# Fitting a nanobody to a DUF4864 protein

The surface our nanobody covers is a stretch of β-strands, with exposed hydrophobic side chains and acidic residues nearby, flanked by helices and loops. It belongs to a DUF4864 domain-containing protein from Cyanophyceae.

Target sequence: MGEHFLSEPALVPNSAQSAERSLSAADLAAIQTVITQQITAFQADEAAMAFSFASPEIQARFQTADQFMDMVRSEYPSVYRPQSVNFEAVEIVQGSPVQAVTLLGPAGQWVTAFYQMERQADDTWRIAGCILIPLPGETI

Starting nanobody: QVQLQESGGGLVQAGGSLRLSCVASGRNFGLRGMVWFRQAPGKERKFVAAIFGRSTNYAESVKGRFTISRDNAKNTVHLQMNSLKPEDTAVYYCHSQNLREFEGYWGKGTQVTVSS

Computed backbone of the complex, before any changes:
Amino acid sequence: MGEHFLSEPALVPNSAQSAERSLSAADLAAIQTVITQQITAFQADEAAMAFSFASPEIQARFQTADQFMDMVRSEYPSVYRPQSVNFEAVEIVQGSPVQAVTLLGPAGQWVTAFYQMERQADDTWRIAGCILIPLPGETI
Amino acid sequence: QVQLQESGGGLVQAGGSLRLSCVASGRNFGLRGMVWFRQAPGKERKFVAAIFGRSTNYAESVKGRFTISRDNAKNTVHLQMNSLKPEDTAVYYCHSQNLREFEGYWGKGTQVTVSS
Repeated sequence: MGEHFLSEPALVPNSAQSAERSLSAADLAAIQTVITQQITAFQADEAAMAFSFASPEIQARFQTADQFMDMVRSEYPSVYRPQSVNFEAVEIVQGSPVQAVTLLGPAGQWVTAFYQMERQADDTWRIAGCILIPLPGETI
Repeated sequence: QVQLQESGGGLVQAGGSLRLSCVASGRNFGLRGMVWFRQAPGKERKFVAAIFGRSTNYAESVKGRFTISRDNAKNTVHLQMNSLKPEDTAVYYCHSQNLREFEGYWGKGTQVTVSS
């Protein structure tokens, strides 16, 4: 009475790469595209579109796109209305890809936004978190 | 729920050094942005230094004199303050924000007094 062996799907990669270690140039471009599209949706006040780029956990927490938009307006003014957007490097933080983005906020304040990115089961990307860190060395 | 506790403040002569520490309770310390602010009497709270991942940032007035660092094993961030000046006199506050949380947390502050 032996164990049945089922055919396994595709071969395991021959490297020890995790999902984070396997970020391709296409993954990096997709990450930037998701962030850009969400900022564009904020600038157009398209709450449903902006909310669609958030992770399932964020979507469950806020319940509606309008509640999410209200939070963004109050807590993330530099993401809601940036005057400029500059993508920096991606860093793996606690196993998650984190995209740094330098923003010029609506009051002329410089900040770095750190976006936690989450790969979905269908290989698309969503935003799972964001913090803003001041950049106090302002220009003239 | 996160609790922050600062330590290492005190009285020091100009030109001296102090090392501040901030211990954070709670999970996911590595996902936290940790920021030092200071507040002089009668003034607004001002940014001093921040650390997130490997990224650090400093107020111009402290650049080259202060160093922020973190010890993730001990859930602690440090502020090494060298070449202290009387204008560095303030209550120093630790502030924490996590990538997956929308509320920030503040410590109670620690007094630093630099005498001339």

Every structure and every shift in binding we discuss is computed, not measured. Residues are numbered sequentially along each chain, without an antibody numbering scheme. Each step modifies the parent sequence, meaning the best design so far, and is compared with it.

## 1. G30T

Given G30T, the variant is expected to bind about as well as the parent sequence. In CDR1, glycine only grazes the target's Val93 and Gln94. Threonine rests against Gln94, apparently to little effect, so we keep glycine.

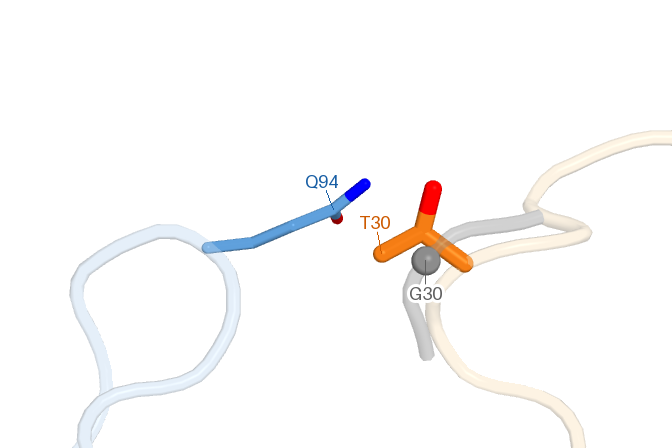
G30T beside Gln94, with the old side chain gray, the new one orange and target residues blue. The close-ups each come from a single predicted structure, whose polar contacts are dashed; some don't hold up in repeat predictions, and the text doesn't count them.

## 2. G53Y

G53Y leaves the predicted hold on the target tighter. This CDR2 glycine hardly reaches the target's Glu91, whereas tyrosine lies against Val93, plausibly covering exposed hydrophobic surface. The binder's Phe52 trades target Val93 and Val98 for Ile133, and its Arg54 loses a backbone hydrogen bond to Glu91. Tyr53 joins the parent sequence.

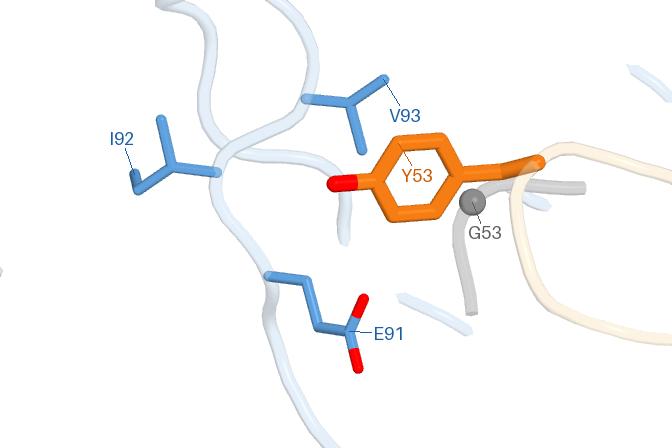
G53Y with the target's Glu91, Ile92 and Val93.

## 3. N98I

For the binder carrying N98I, association is predicted to be disfavored. In CDR3, asparagine brushes the target's Cys130 and Ile131, and isoleucine only Ile131. Despite new contacts elsewhere, the binder's Arg100 loses its hydrogen bond to target Gln116, which may contribute. Asparagine stays.

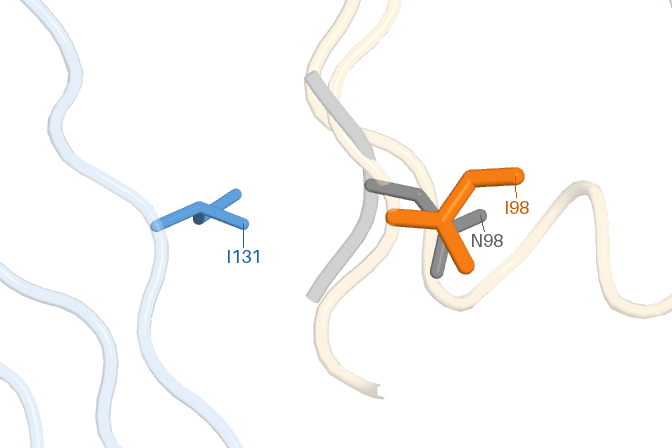
N98I near the target's Ile131.

## 4. F52R

With F52R, predicted binding suffers badly, and no reliable pose emerges. Phe52 in CDR2 sits on the target's Phe114, Ile131 and Ile133, a greasy patch that probably cannot accommodate a charge. We keep the ring.

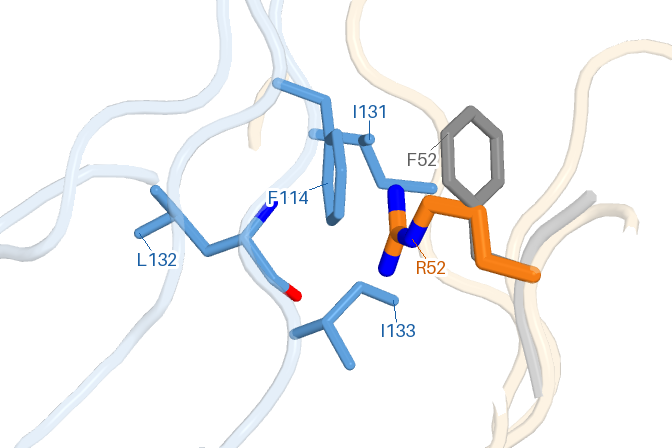
F52R laid onto the earlier pose, with the target's Phe114, Ile131, Leu132 and Ile133.

## 5. R54N, R100F, G104K

Computed for R54N, R100F and G104K: much weaker binding. In the parent sequence, Arg54 forms a salt bridge with target Glu91, while Arg100 pairs with Glu57 and hydrogen-bonds to Arg61 and Gln116. Gly104 just skims target Glu75. Losing both salt bridges could explain why the pose becomes uncertain, but we cannot apportion blame. We discard the set.

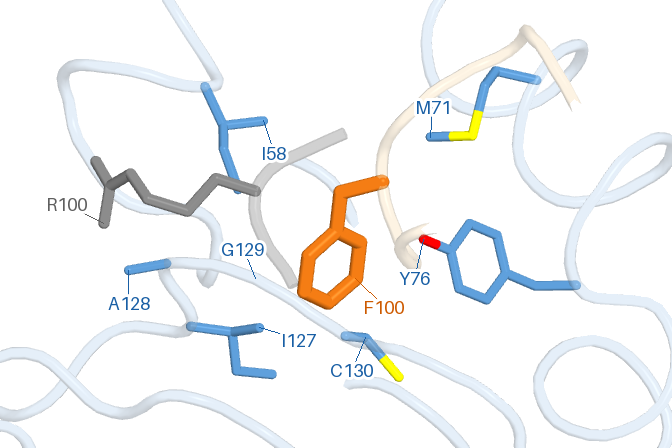
R100F laid onto the earlier pose, among target residues including Ile58, Met71, Tyr76 and Cys130.

## 6. F52Y, N98H, E101D

Given F52Y, N98H and E101D, we expect binding to fall short of the parent sequence. Tyr52 retains the target's Phe114 and Ile131 but loses Ile133. Binder positions 98 and 101 remain marginal contacts, and Arg100 again loses its hydrogen bond to target Gln116. Either loss might matter, and none of the changes is kept.

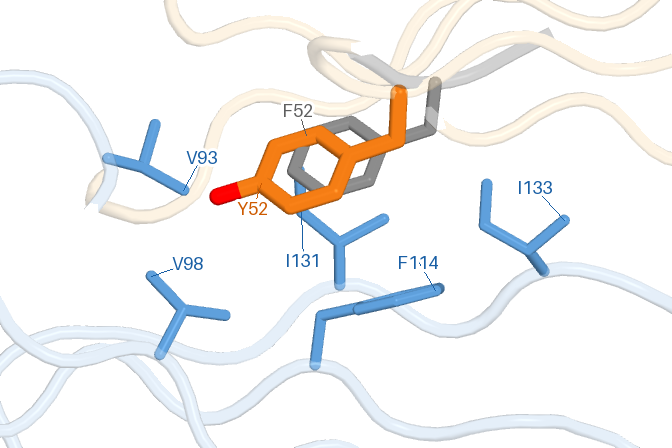
F52Y with the target's Val93, Val98, Phe114, Ile131 and Ile133.

## 7. Y53N, F102Q, G104R

Y53N, F102Q and G104R leave the modelled grip far looser, with no trustworthy pose. Gly104 contributes little contact, but Tyr53 covers target Val93, and Phe102 nestles among target Ile58, Arg61, Phe62, Met71 and Tyr76. Small amides are probably poor substitutes for those rings, though neither is tested alone. The parent sequence stands.

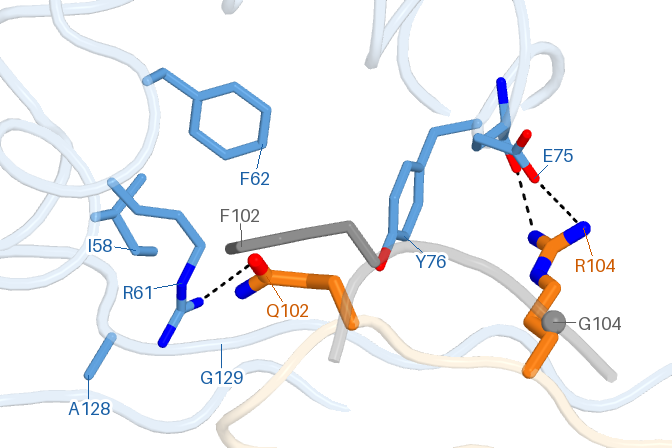
F102Q and G104R amid target residues including Ile58, Arg61, Phe62, Glu75 and Tyr76.

## 8. G30A

With G30A, predicted association is on par with the parent sequence. Glycine now has no lasting contact, and alanine merely grazes target Gln94, while the binder's framework Phe47 slips off target Pro136. Position 30 looks peripheral, and glycine remains.

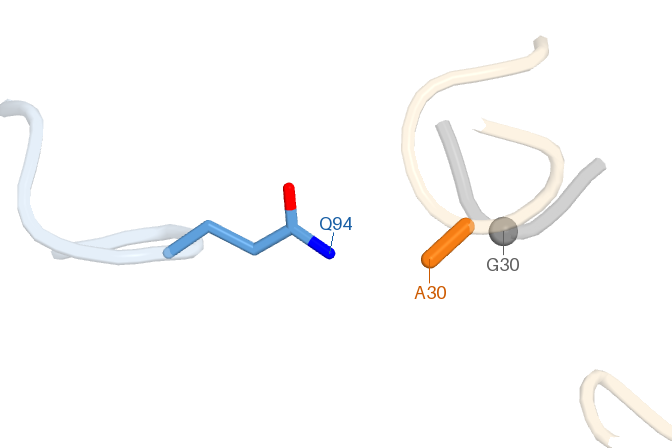
G30A near the target's Gln94.

## 9. Y53V, R54A, E103D

As for Y53V, R54A and E103D, computed binding drops sharply, and the binder cannot be placed with confidence. Glu103 has no stable target contact, so suspicion falls on removing the ring over target Val93 and the charge opposite Glu91. We retain all three parent residues.

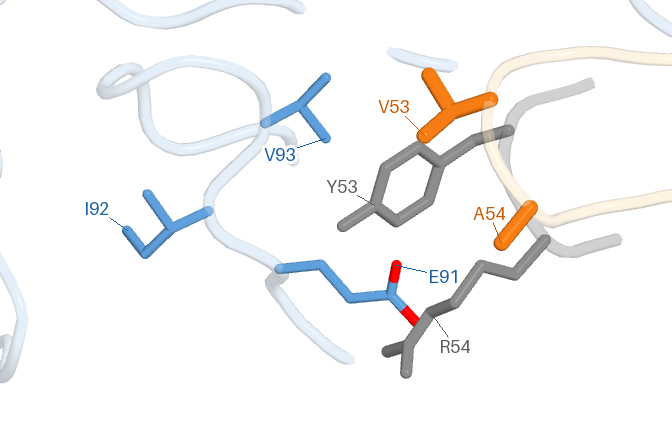
Y53V and R54A with the target's Glu91, Ile92 and Val93.

## 10. N98T

Computed for N98T: much weaker binding. Threonine brushes the target's Cys130 and Ile131 just as asparagine does, while the binder's Gln97 swaps a hydrogen bond to target Tyr76 for one to the Leu132 backbone. These contacts don't explain so large a drop. Asparagine stays.

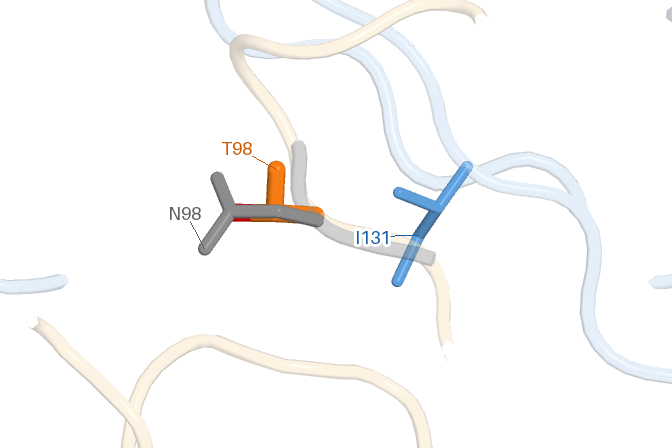
N98T near the target's Ile131.

## 11. V35T, Y58F, R100Y

Given V35T, Y58F and R100Y, the variant is expected to fall far behind the parent sequence. Binder positions 35 and 58 make only glancing contacts to begin with. Tyr100 preserves the backbone hydrogen bond to target Arg61 but gives up Glu57 and Gln116, a likely cost of removing arginine. The pose shifts, and the binder's Leu99 leaves target Phe114. We drop the set.

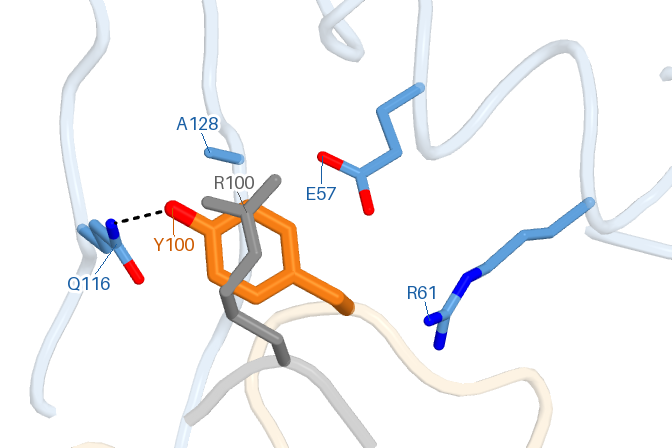
R100Y with the target's Glu57, Arg61, Gln116 and Ala128.

## 12. L31Y, G33N, N98D

L31Y, G33N and N98D loosen the predicted hold greatly, leaving no dependable pose. The binder's Leu31 leans on target Gln94, while Gly33 and Asn98 both skirt Ile131. Added bulk or polarity may fit poorly there, but the effects are inseparable. Nothing carries forward.

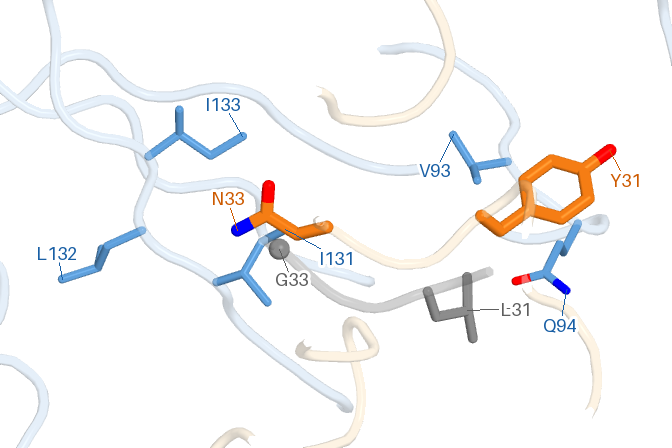
L31Y and G33N with the target's Val93, Gln94, Ile131, Leu132 and Ile133.

## 13. L31Q

For the binder carrying L31Q, association is strongly disfavored in the prediction. Glutamine scarcely meets target Gln94, where leucine sits snugly. The binder's Tyr53 takes up that contact, but Phe52 loses target Ile133 and Leu99 loses Phe114. Leucine may help seat the neighboring loops, and we keep it.

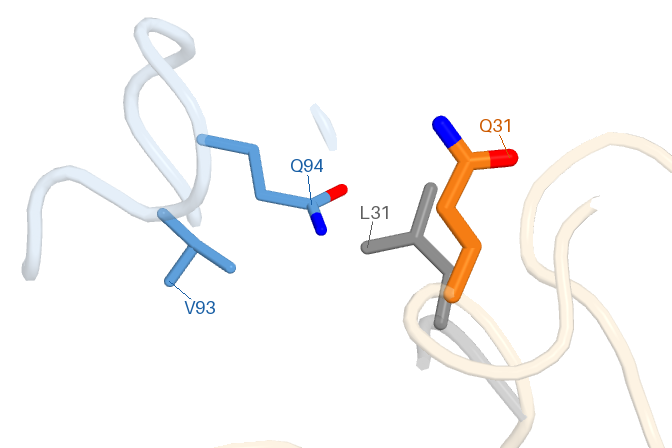
L31Q with the target's Val93 and Gln94.

## 14. F52Y

With F52Y alone, predicted binding suffers heavily, more than in step 6. Tyrosine keeps the target's Phe114, Ile131 and Ile133 and adds Val98, but its hydroxyl may be unwelcome in this nonpolar patch. Contacts in CDR3 also rearrange, with Leu99 leaving target Phe114 and Arg100 losing its backbone hydrogen bond to Arg61. Phenylalanine stays.

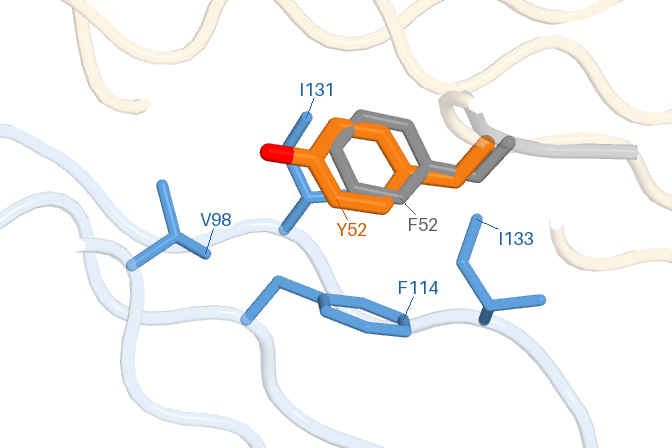
F52Y with the target's Val98, Phe114, Ile131 and Ile133.

## 15. R54H, R100Y, F102Y

Computed for R54H, R100Y and F102Y: far weaker binding. The salt bridges to target Glu91 and Glu57 vanish, and the pose moves. Tyr100 finds the target's Gln38, Ile58, Phe68 and Ile127, while Tyr102 retains only Phe62 from its former pocket. The new contacts apparently cannot replace the old, so the parent sequence stands.

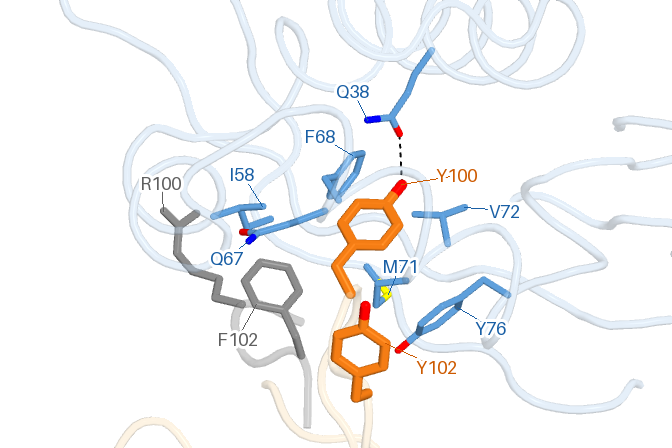
R100Y and F102Y, with the old binder laid onto the new pose, among target residues including Gln38, Ile58, Phe68 and Met71.

## 16. R32S, S55R, N98I

Given R32S, S55R and N98I, the variant is expected to surpass the parent sequence. Ser55 has no persistent contact, but Arg55 forms a salt bridge with target Glu88 and lies against Phe114. Ser32 gives up a faint contact with target Ile131, which Ile98 still brushes, and the binder's Arg100 gains a salt bridge to Glu118. Since N98I alone lowers predicted binding, Arg55 is a plausible source of the gain, though it is never isolated. All three changes carry forward.

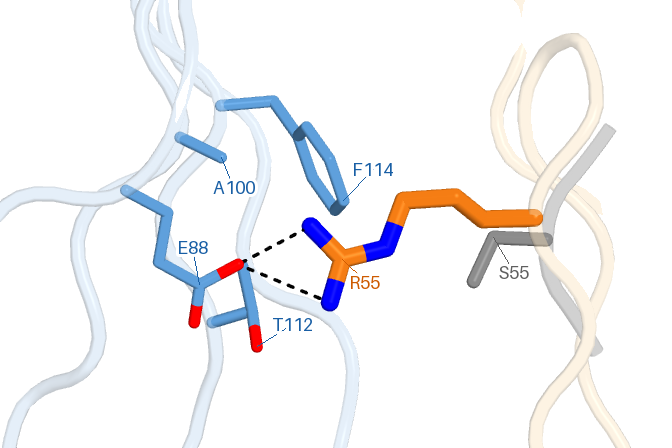
S55R with the target's Glu88, Ala100, Thr112 and Phe114.

## 17. G33R, A50P, N57G

G33R, A50P and N57G leave the modelled hold looser. Arg33 and Pro50 turn light contacts into close packing on target Ile133, and Arg33 also engages Ile131 and the Leu132 backbone. But Gly57 cannot make asparagine's hydrogen bond to the target's Pro134 backbone. The pose shifts, and binder residues Tyr53, Gln97 and Arg100 each lose a hydrogen bond involving backbone atoms. These losses may outweigh the packing, and we discard the set.

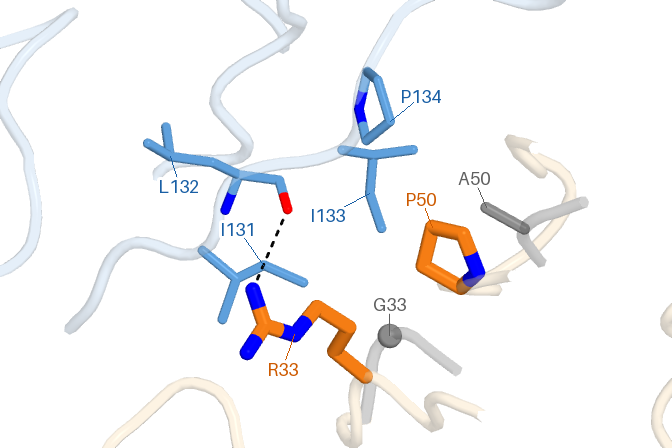
G33R and A50P with the target's Ile131, Leu132, Ile133 and Pro134.

## 18. G104D

With G104D, predicted association is favored over the parent sequence. Neither glycine nor aspartate at this CDR3 position makes lasting contact with the target, so contacts offer no explanation, though loop shape or overall charge might. We keep Asp104.

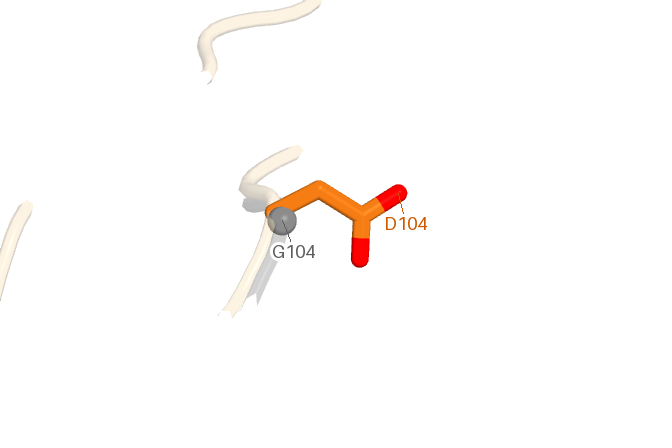
G104D, with no target residue close enough to be drawn.

## What this target wants

The best design carries R32S, G53Y, S55R, N98I and G104D. It has a confidently modelled interface and is predicted to bind far better than the starting nanobody.

Final sequence: QVQLQESGGGLVQAGGSLRLSCVASGRNFGLSGMVWFRQAPGKERKFVAAIFYRRTNYAESVKGRFTISRDNAKNTVHLQMNSLKPEDTAVYYCHSQILREFEDYWGKGTQVTVSS

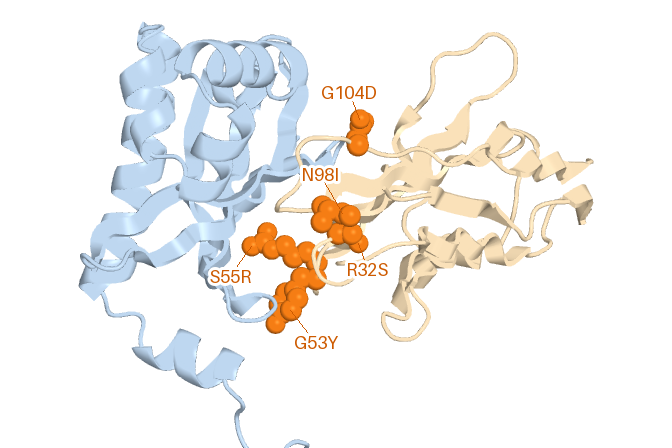
The final complex, with the target pale blue, the binder pale orange and side chains that differ from the start as orange spheres.

The predictions favor a hydrophobic center. The binder's Phe52 and Leu99 cover target Phe114 and Ile131, and Phe102 occupies the pocket around Ile58, Phe62, Met71 and Tyr76. At the edge, they favor leucine at binder position 31 against target Gln94, and tyrosine at 53 over Val93.

Around that center, the favored design places Arg54, Arg55 and Arg100 opposite the target's Glu91, Glu88 and Glu57, respectively. Binder residues Tyr53, Asn57, Gln97 and Leu99 hydrogen-bond to the target's backbone. Position 30 tolerates the small residues tried, while 98 and 104 matter in ways their contacts don't reveal.

The predictions argue against a charge or hydroxyl at binder position 52 and against glutamine at 31. On the weaker evidence of combined changes, they also discourage replacing Arg54, Arg100 or Phe102, or trading hydrogen bonds to the target's backbone for extra packing.